# Shaping a minibinder against a Dictyobacter Fido domain protein

A phenylalanine juts from a helix near the end of our target, a Fido domain-containing protein from Dictyobacter. Around it lie polar and charged side chains, short strands and loops. What should a 74-residue minibinder offer such a surface?

The target sequence: MNNGYELAYLDNETAIRANQIAGESGAVRDMNGLGSAMVAPRNAALYQQSNIVEQAAILIQRIALNHPFFDGNKRAAFILGSTLLMRNGYQLAYQNEHEEMELAYTIESMIAEKKFENLVQWIEKHLIASEDKESSDIEQVMQFIAKSHPRIIKYLGEN

The starting binder: MTDLELADEALELIKNNPESSQYLSRVKRYKQEIEDAGGDGGDNLEPSIRTAKARGYILPVYRFIKANEEEAAQ

Co-folded model of the target and the binder:
């Protein structure tokens, strides 16, 4: 599908902004856990031959489970995983609000029941190619994701 | 709201919000895909999957532009 050498990856400053866009301060509780989470997709591509779907799922998993922020880790994880996909020419698609909310439920069950494979399968089933990778900067992409998915953001903020 | 009604609403929002012009061509293309499949709810599985992906782009675009309009009206 792709390799880690050509993908656009996200950095710690981007993750801090995602937490702020999610409605939190961006204050980092565990900088090592944040750094580990943000490099994990590229490392998975390089050493495990992970594809873009697996890389997005790994980013979501590591932000949500490493808890690098004081609050808003699940919301930041959703924003960051979706942003990684869009920056690299992909987007998530779903037929209706029920399917859209399945992503939030799948993220929650991955955390609570350690069902990482379900998140990978959900992303794979709902992935589409974007027409244009770079019509907006990262800030604009993250704002797009958050504003277009208010129910997911609300759900993940309440849990 | 049907898939074609959603596409038309998204196109109207793009028309009224010039800064959102970047979404125009893809929303038009995905509207055409929905029309070519005979609209949502067709009985051919492949067209239904294709229209689901088209709708999955259009709906987020609609929500994003709508949210920005509401913020600007504040």
């Amino acid at each position: 599908m792709n390799n880690g050498y050509e993908l656009a990856y996200l950095d710690n400053e981007t993750a801090i902004r995602a937490n702020q866009i999610a409605g939190e301060s961006g204050a980092v509780r565990d900088m090592n856990g944040l750094g580990s989470a943000m490099v994990a997709p590229r490392n998975a591509a390089l050493y495990q031959q992970s594809n873009i779907v697996e890389q997005a799922a790994i980013l979501i998993q590591r932000i949500a489970l490493n808890h690098p922020f004081f609050d808003g880790n699940k919301r930041a994880a959703f924003i960051l995983g979706s942003t990684l996909l869009m920056r690299n020419g992909y987007q998530l698609a779903y037929q209706n609000e029920h399917e859209e909310m399945e992503l939030a439920y799948t993220i929650e069950s991955m955390i609570a029941e350690k069902k990482f494979e379900n998140l990978v399968q959900w992303i794979e089933k709902h992935l589409i190619a974007s027409e244009d990778k770079e019509s907006s900067d990262i800030e604009q992409v993250m704002q797009f994701i958050a504003k277009s998915h208010p129910r997911i953001i609300k759900y993940l903020g309440e849990n | 709201m049907t898939d074609l009604e959603l596409a038309d609403e998204a196109l109207e929002l793009i028309k009224n919000n010039p800064e959102s012009s970047q979404y125009l061509s893809r929303v038009k293309r995905y509207k055409q895909e929905i029309e070519d499949a005979g609209g949502d709810g067709g009985d051919n599985l492949e067209p239904s999957i294709r229209t689901a992906k088209a709708r999955g782009y259009i709906l987020p675009v609609y929500r994003f532009i709508k949210a920005n309009e509401e913020e600007a009206a504040q």

Every structure and outcome here comes from computation, and none has been measured. A script chooses the replacements, and each mutant is built from the running best and compared with it. Positions up to 74 are the binder's, and every residue we name above 90 is the target's, including that phenylalanine, F144.

## V to Y at position 61

Binder V61, on the third helix, rests against target F144. What happens when tyrosine takes its place?

The replacement is predicted to be very harmful, and no reliable complex emerges. A large ring probably cannot fit where the compact valine sits, so we keep V61.

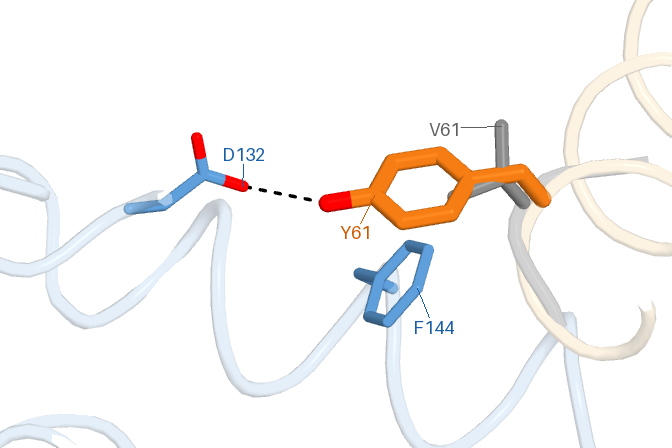
V to Y at position 61 with target D132 and F144, showing the old side chain in gray, the new in orange and the target's residues in blue. Each close-up shows one of several predicted models, with close polar atoms joined by dashes; the description keeps to bonds found in a majority of the models.

## P to N at position 60, F to L at 64, A to L at 67

P60 touches target F144, F64 lies across Q143, F144 and K147, and A67 meets K147. How do an asparagine and two leucines fare there?

Together they are predicted to be severely harmful, leaving the binder without a dependable placement. Losing the broad ring at 64 could matter, but this mutant cannot single out a cause.

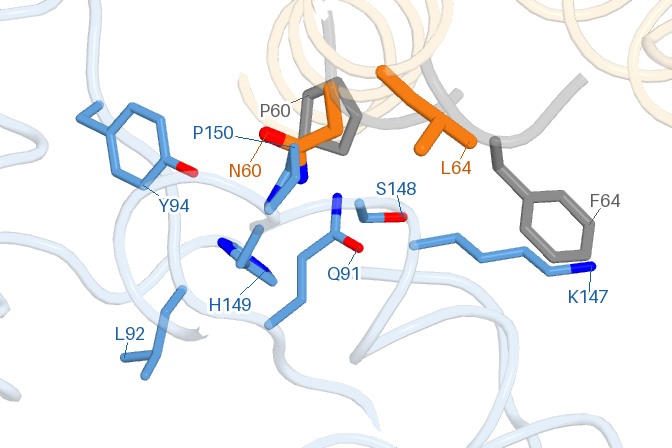
P to N at position 60 and F to L at 64, with target Q91, L92, Y94 and K147 among the residues drawn.

## F to W at position 64

What if F64 alone changes, offering tryptophan to target Q143, F144 and K147?

The prediction is strongly harmful, with no trustworthy pose. Tryptophan is still aromatic, so its wider, fused ring is the likely difficulty. The starting design remains the running best.

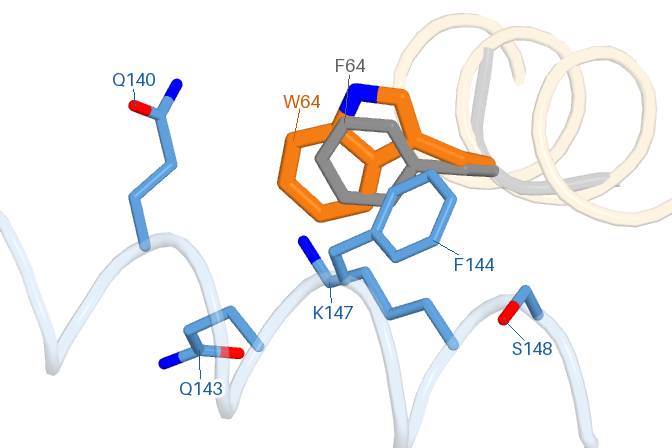
F to W at position 64, with target Q140, Q143, F144, K147 and S148.

## L to Y at position 59

L59 only grazes target Y94. What does a tyrosine make of that position?

It is predicted to be harmful, and we leave it behind. Y59 does settle against Y94, but binder R63 loses its hydrogen bond to the S148 backbone, meets P150 and approaches the positive R151. The new contact may cost more in its neighborhood than it earns.

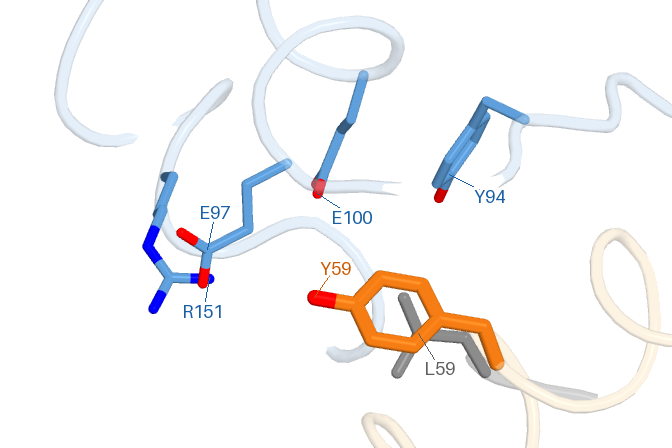
L to Y at position 59, with target Y94, E97, E100 and R151.

## R to S at position 63

R63 forms salt bridges with target E97 and E100, and both touches S148 and hydrogen-bonds to its backbone. How does serine compare?

This replacement is predicted to be very harmful, and the model cannot place the binder with confidence. Serine has neither the reach nor the charge to serve those glutamates, which plausibly explains the loss. R63 stays.

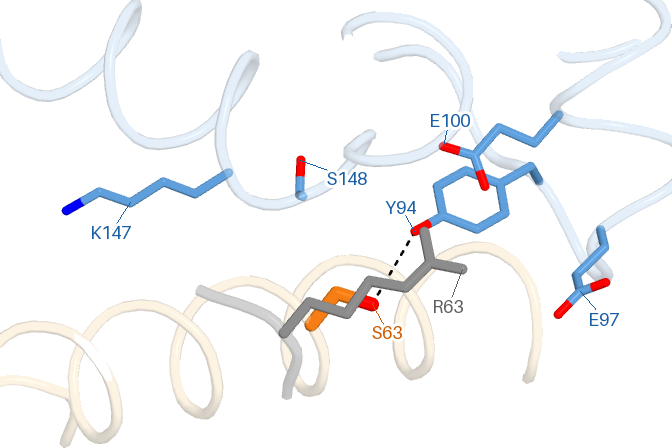
R to S at position 63, with target Y94, E97, E100, K147 and S148.

## Q to M at position 22, Y to T at 57, L to F at 59

Q22, Y57 and L59 brush target S135, Q91 and Y94, respectively. What follows from methionine, threonine and phenylalanine at these margins?

The set is predicted to be badly harmful, yielding no credible complex. Such faint original contacts do not explain so large an effect, and we carry none of the replacements forward.

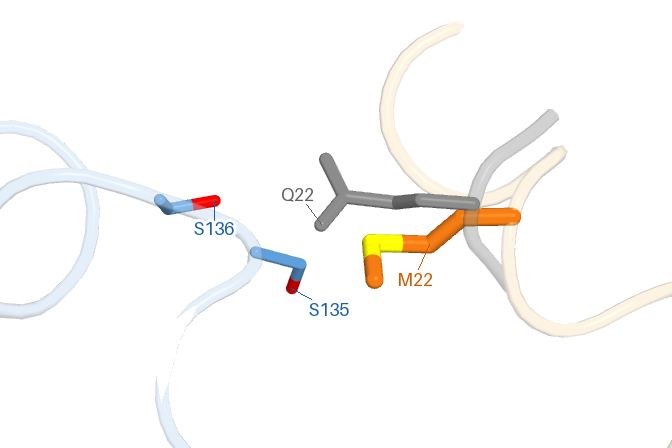
Q to M at position 22, overlaid on the earlier design's pose, with target S135 and S136.

## Y to L at position 23, Y to E at 30, R to L at 55

Y23 leans on target F144, Y30 has no lasting partner, and R55 hydrogen-bonds to the Q95 backbone. What do leucine, glutamate and leucine bring?

A very harmful result is predicted, again without a reliable pose. Leucine can supply neither the ring at 23 nor the side-chain hydrogen bond at 55, though the causes cannot be separated. We keep the starting design.

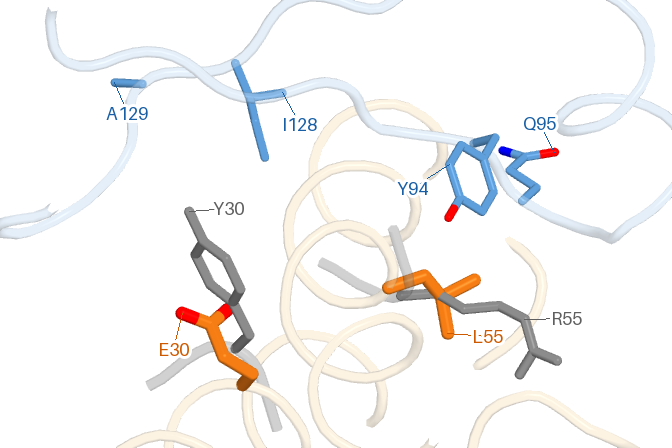
R to L at position 55 and Y to E at 30, with target Y94, Q95, I128 and A129.

## P to N at position 60

P60 sits against target F144. What does asparagine do here on its own?

It is predicted to be helpful, and this mutant becomes the running best. N60 keeps the F144 contact, rests on S148, and hydrogen-bonds to Q91 and the L92 backbone. Its own backbone also bonds to S148. Elsewhere, binder K53 bonds to the L127 backbone, Y57 meets I128 and R63 meets P150.

Proline has no polar side chain and no backbone NH, so asparagine probably satisfies polar groups that proline could not. The earlier trouble with this replacement therefore points toward the accompanying leucines.

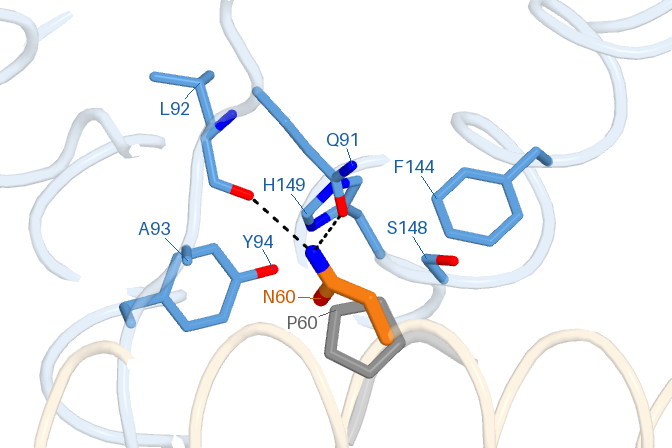
P to N at position 60, with target Q91, L92, F144 and S148 among the residues drawn.

## Y to F at position 23, R to I at 29, N to A at 60

Y23 touches target F144, R29 pairs with E131, and N60 links Q91, L92 and S148. How do the less polar phenylalanine, isoleucine and alanine fare?

They are predicted to be very harmful, so the running best stands. F23 still meets F144, but I29 has no partner and A60 makes only glancing contact. Binder K53 gains H126, while R26 loses A129 and E134. The missing polar links are the likely cost, though we cannot apportion it.

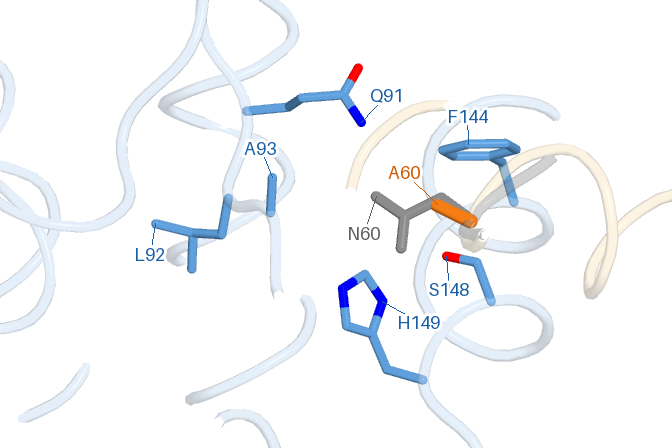
N to A at position 60, with target Q91, L92, F144 and S148 among the residues drawn.

## A to H at position 52, N to R at 68

A52 nestles against target Q95, and N68 hydrogen-bonds to K147. What about histidine and arginine?

The pair is predicted to be strongly harmful and is dropped. H52 adds hydrogen bonds to Q95 and E99, while R68 hardly reaches K147. Trading a hydrogen-bond acceptor for a positive charge beside lysine may be the problem, although histidine's bulk could also contribute.

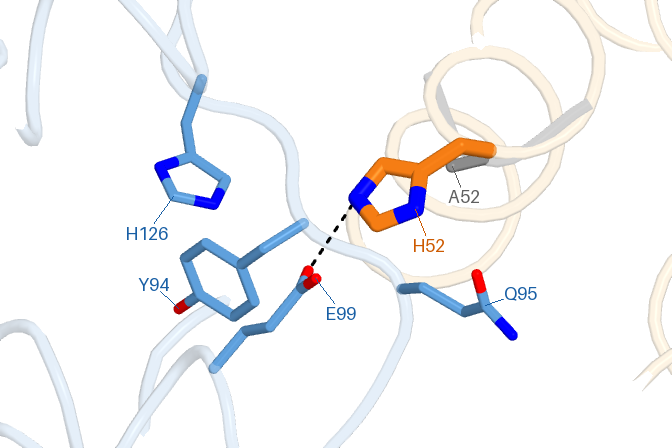
A to H at position 52, with target Y94, Q95, E99 and H126.

## L to A at position 24, A to H at 54, F to Y at 64

L24 and A54 make no sustained target contact, while F64 covers Q143, F144 and K147. What comes of alanine, histidine and tyrosine?

This combination is predicted to be helpful, and all three enter the running best. Y64 keeps the same partners, A24 and H54 stay out of contact, and binder K53 now lies against H126 and L127. Tyrosine preserves the single-ring shape that tryptophan lacks, but we cannot credit it alone.

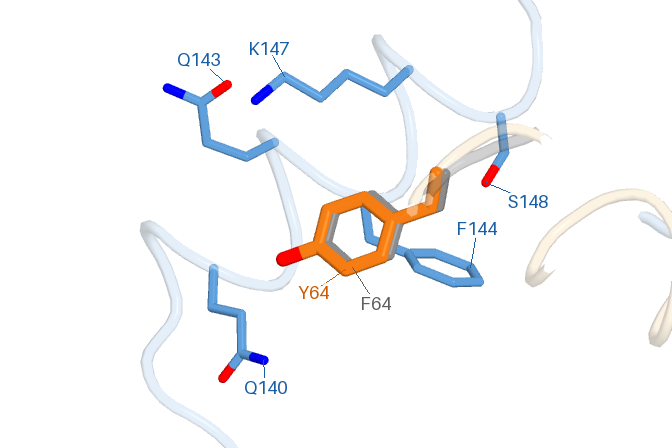
F to Y at position 64, with target Q140, Q143, F144, K147 and S148.

## S to Y at position 20, E to R at 33, I to S at 49

None of S20, E33 and I49 holds on to the target. What happens with tyrosine, arginine and serine?

The prediction is helpful, making this the running best. R33 forms a salt bridge with target E131, while Y20 and S49 find no partner. Binder R29 adds a salt bridge to D132, and D43 engages N96. Reversing a negative charge beside an acidic loop is a plausible reason, though it is not tested alone.

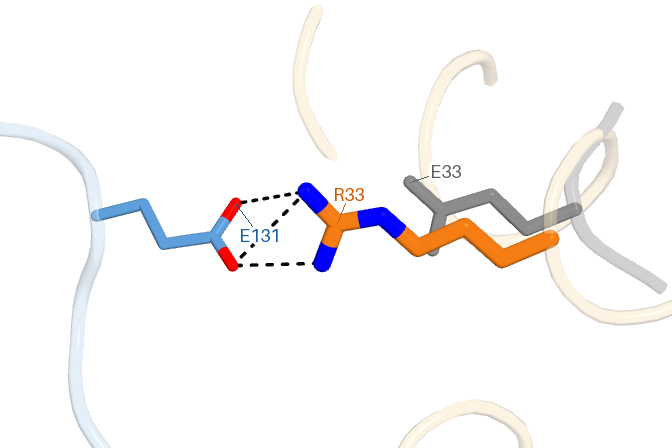
E to R at position 33, with target E131.

## R to E at position 26, R to T at 55, V to W at 61

R26 pairs with target E134, R55 holds Q95, and V61 touches F144. How are glutamate, threonine and tryptophan received?

They are predicted to be very harmful, with no dependable complex, and we discard them. Each is suspect: E26 brings acid toward acid, T55 has little reach, and W61 is even bulkier than the tyrosine tried there.

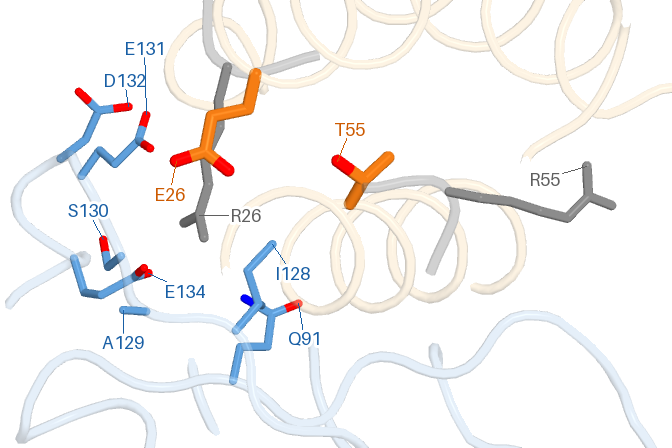
R to E at position 26 and R to T at 55, overlaid on the earlier design's pose, with target residues including A129, E131 and E134.

## D to S at position 3, K to E at 28

D3 and K28, on the first and second helices, have no steady target partners. What do serine and glutamate change?

The replacements are predicted to be helpful and join the running best. Neither engages the target. Instead, binder R26 bonds to the A129 backbone, S48 bonds to the K125 backbone and Y30 meets E131, while D43 loses some contact with N96. The effect appears indirect, and the contacts do not reveal its cause.

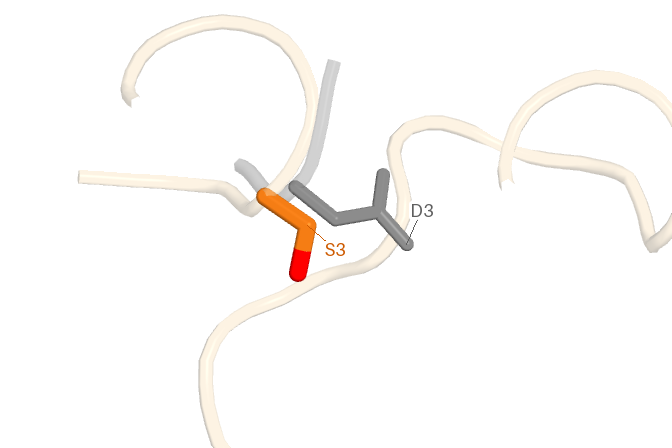
D to S at position 3, with no target residue near enough to draw.

## Q to K at position 22, L to F at 45, A to T at 67

Q22 now has no regular partner, L45 bonds through its backbone to target Q95, and A67 touches K147. Where do lysine, phenylalanine and threonine take us?

The set is predicted to be harmless but brings no clear gain, so the running best stays. K22 skims Q140, F45 keeps the backbone bond, and T67 adds a hydrogen bond to the K147 backbone. Binder Y23 loses Q140, S48 loses K125 and V61 loses F144, so gains and losses may cancel.

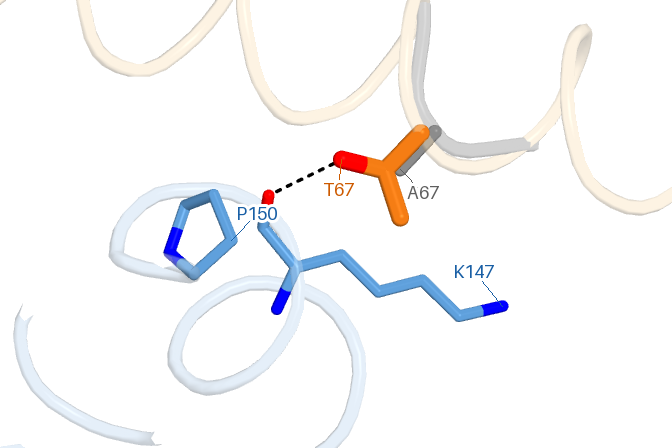
A to T at position 67, with target K147 and P150.

## Y to E at position 23, N to M at 44, N to Q at 60

Y23 meets target Q140 and F144, N44 hydrogen-bonds to N96, and N60 links Q91, L92 and S148. What is the effect of glutamate, methionine and glutamine?

It is predicted to be severely harmful, and we keep the running best. E23 disengages, and M44 trades N96 for a backbone bond to Q95. Q60 retains its bond to L92 and reaches H149, but loses the bonds to Q91 and S148. Both the missing ring and the longer amide could contribute.

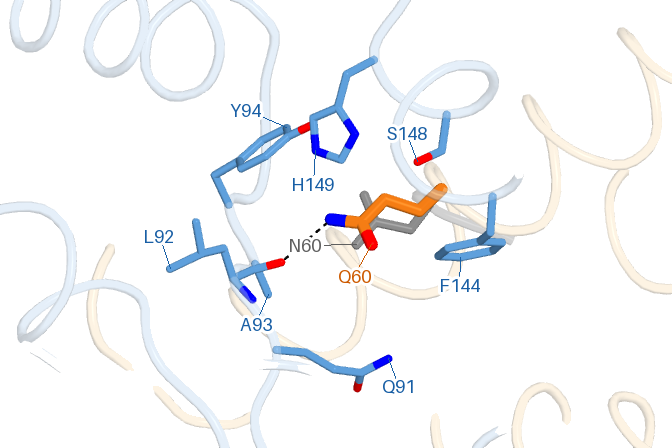
N to Q at position 60, with target Q91, L92, F144, S148 and H149 among the residues drawn.

## E to F at position 46, G to S at 56

E46 grazes target Q95, and G56 lies lightly over A93, Y94 and Q95. How do phenylalanine and serine compare?

The prediction is harmful, so neither is kept. F46 finds no partner, while S56 presses on A93 and Y94 and bonds to the Y94 backbone. Binder Y30 loses I128 and E131, and R26 shifts from A129 to Q91 and S130. Even a small side chain at 56 may nudge the binder out of position.

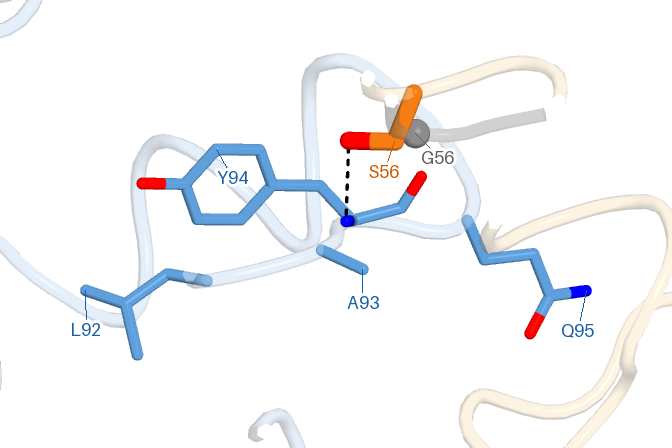
G to S at position 56, with target L92, A93, Y94 and Q95.

## Y to H at position 30, R to Q at 33, E to R at 46

Y30 rests on target I128 and E131, R33 pairs with E131, and E46 brushes Q95. What do histidine, glutamine and arginine offer?

They are predicted to be harmful and are set aside. H30 keeps I128 and hydrogen-bonds to E131, and R46 remains peripheral, but Q33 loses the salt bridge. Binder R26 trades A129 for D132, and the bonds from Y23 and S48 disappear. The result fits a preference for positive charge at 33 without proving it.

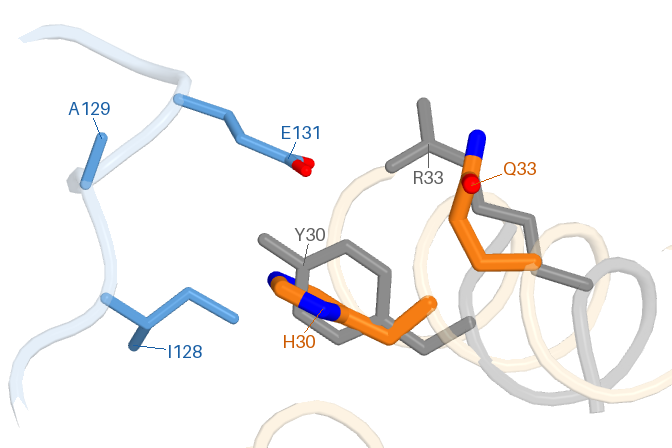
Y to H at position 30 and R to Q at 33, with target I128, A129 and E131.

## R to Q at position 26, R to D at 55

R26 hydrogen-bonds to the backbone of target A129, and R55 both touches Q95 and bonds to its backbone. What happens with glutamine and aspartate?

This mutant is predicted to be very harmful and is not kept. Q26 preserves the A129 bond and adds E131, but D55 lets go of the target, and binder R29 loses D132. A short acid cannot donate arginine's hydrogen bond, making 55 the likelier culprit, although lost charge at 26 may also count.

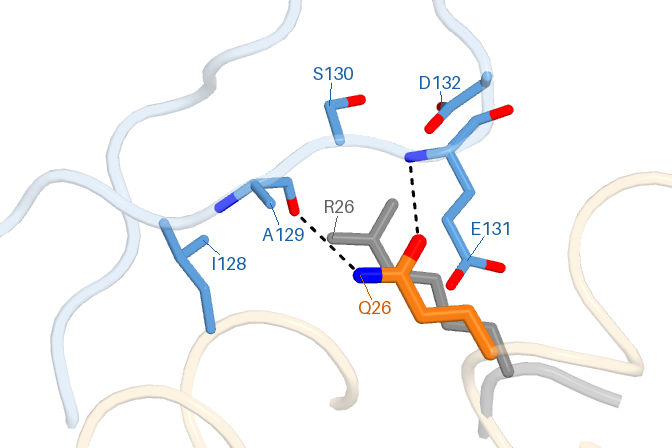
R to Q at position 26, with target I128, A129, S130, E131 and D132.

## The resulting design

The overall best carries S3, Y20, A24, E28, R33, S49, H54, N60 and Y64. It is predicted to be far better than the start, with a confidently modelled interface.

Its sequence: MTSLELADEALELIKNNPEYSQYASRVERYKQRIEDAGGDGGDNLEPSSRTAKHRGYILNVYRYIKANEEEAAQ

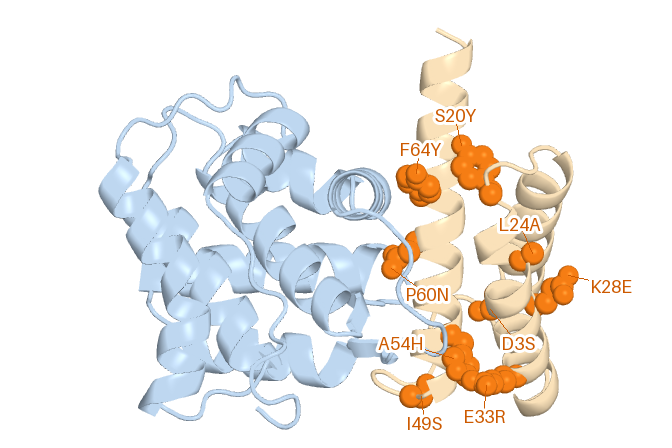
The whole final complex, with the target pale blue, the binder pale orange and side chains that differ from the start as orange spheres.

## What does this target want?

Around target F144, the predictions favor a close fit: a ring at binder position 23, compact valine at 61 and a single aromatic ring at 64. In the final model, Y23 and Y64 also hydrogen-bond to Q140. Asparagine at 60, the only helpful replacement tested alone, ties this patch to Q91, L92 and S148.

Farther out, they favor complementary charge. Binder R63 serves E100, R29 and R33 face the acidic loop at E131 and D132, and N68 and E71 meet K147. Long hydrogen-bond donors at 26, 53 and 55 reach the target backbone at A129, L127 and Q95, while the binder's loop at 43 to 45 holds Q95 and N96.

The predictions argue against tyrosine at 59 or 61, tryptophan at 64 and serine at 63. Less directly, they discourage removing arginine from 55, changing N60 or placing positive charge beside K147. They also favor judging the whole interface, since several mutants gain a local hydrogen bond and still fare worse.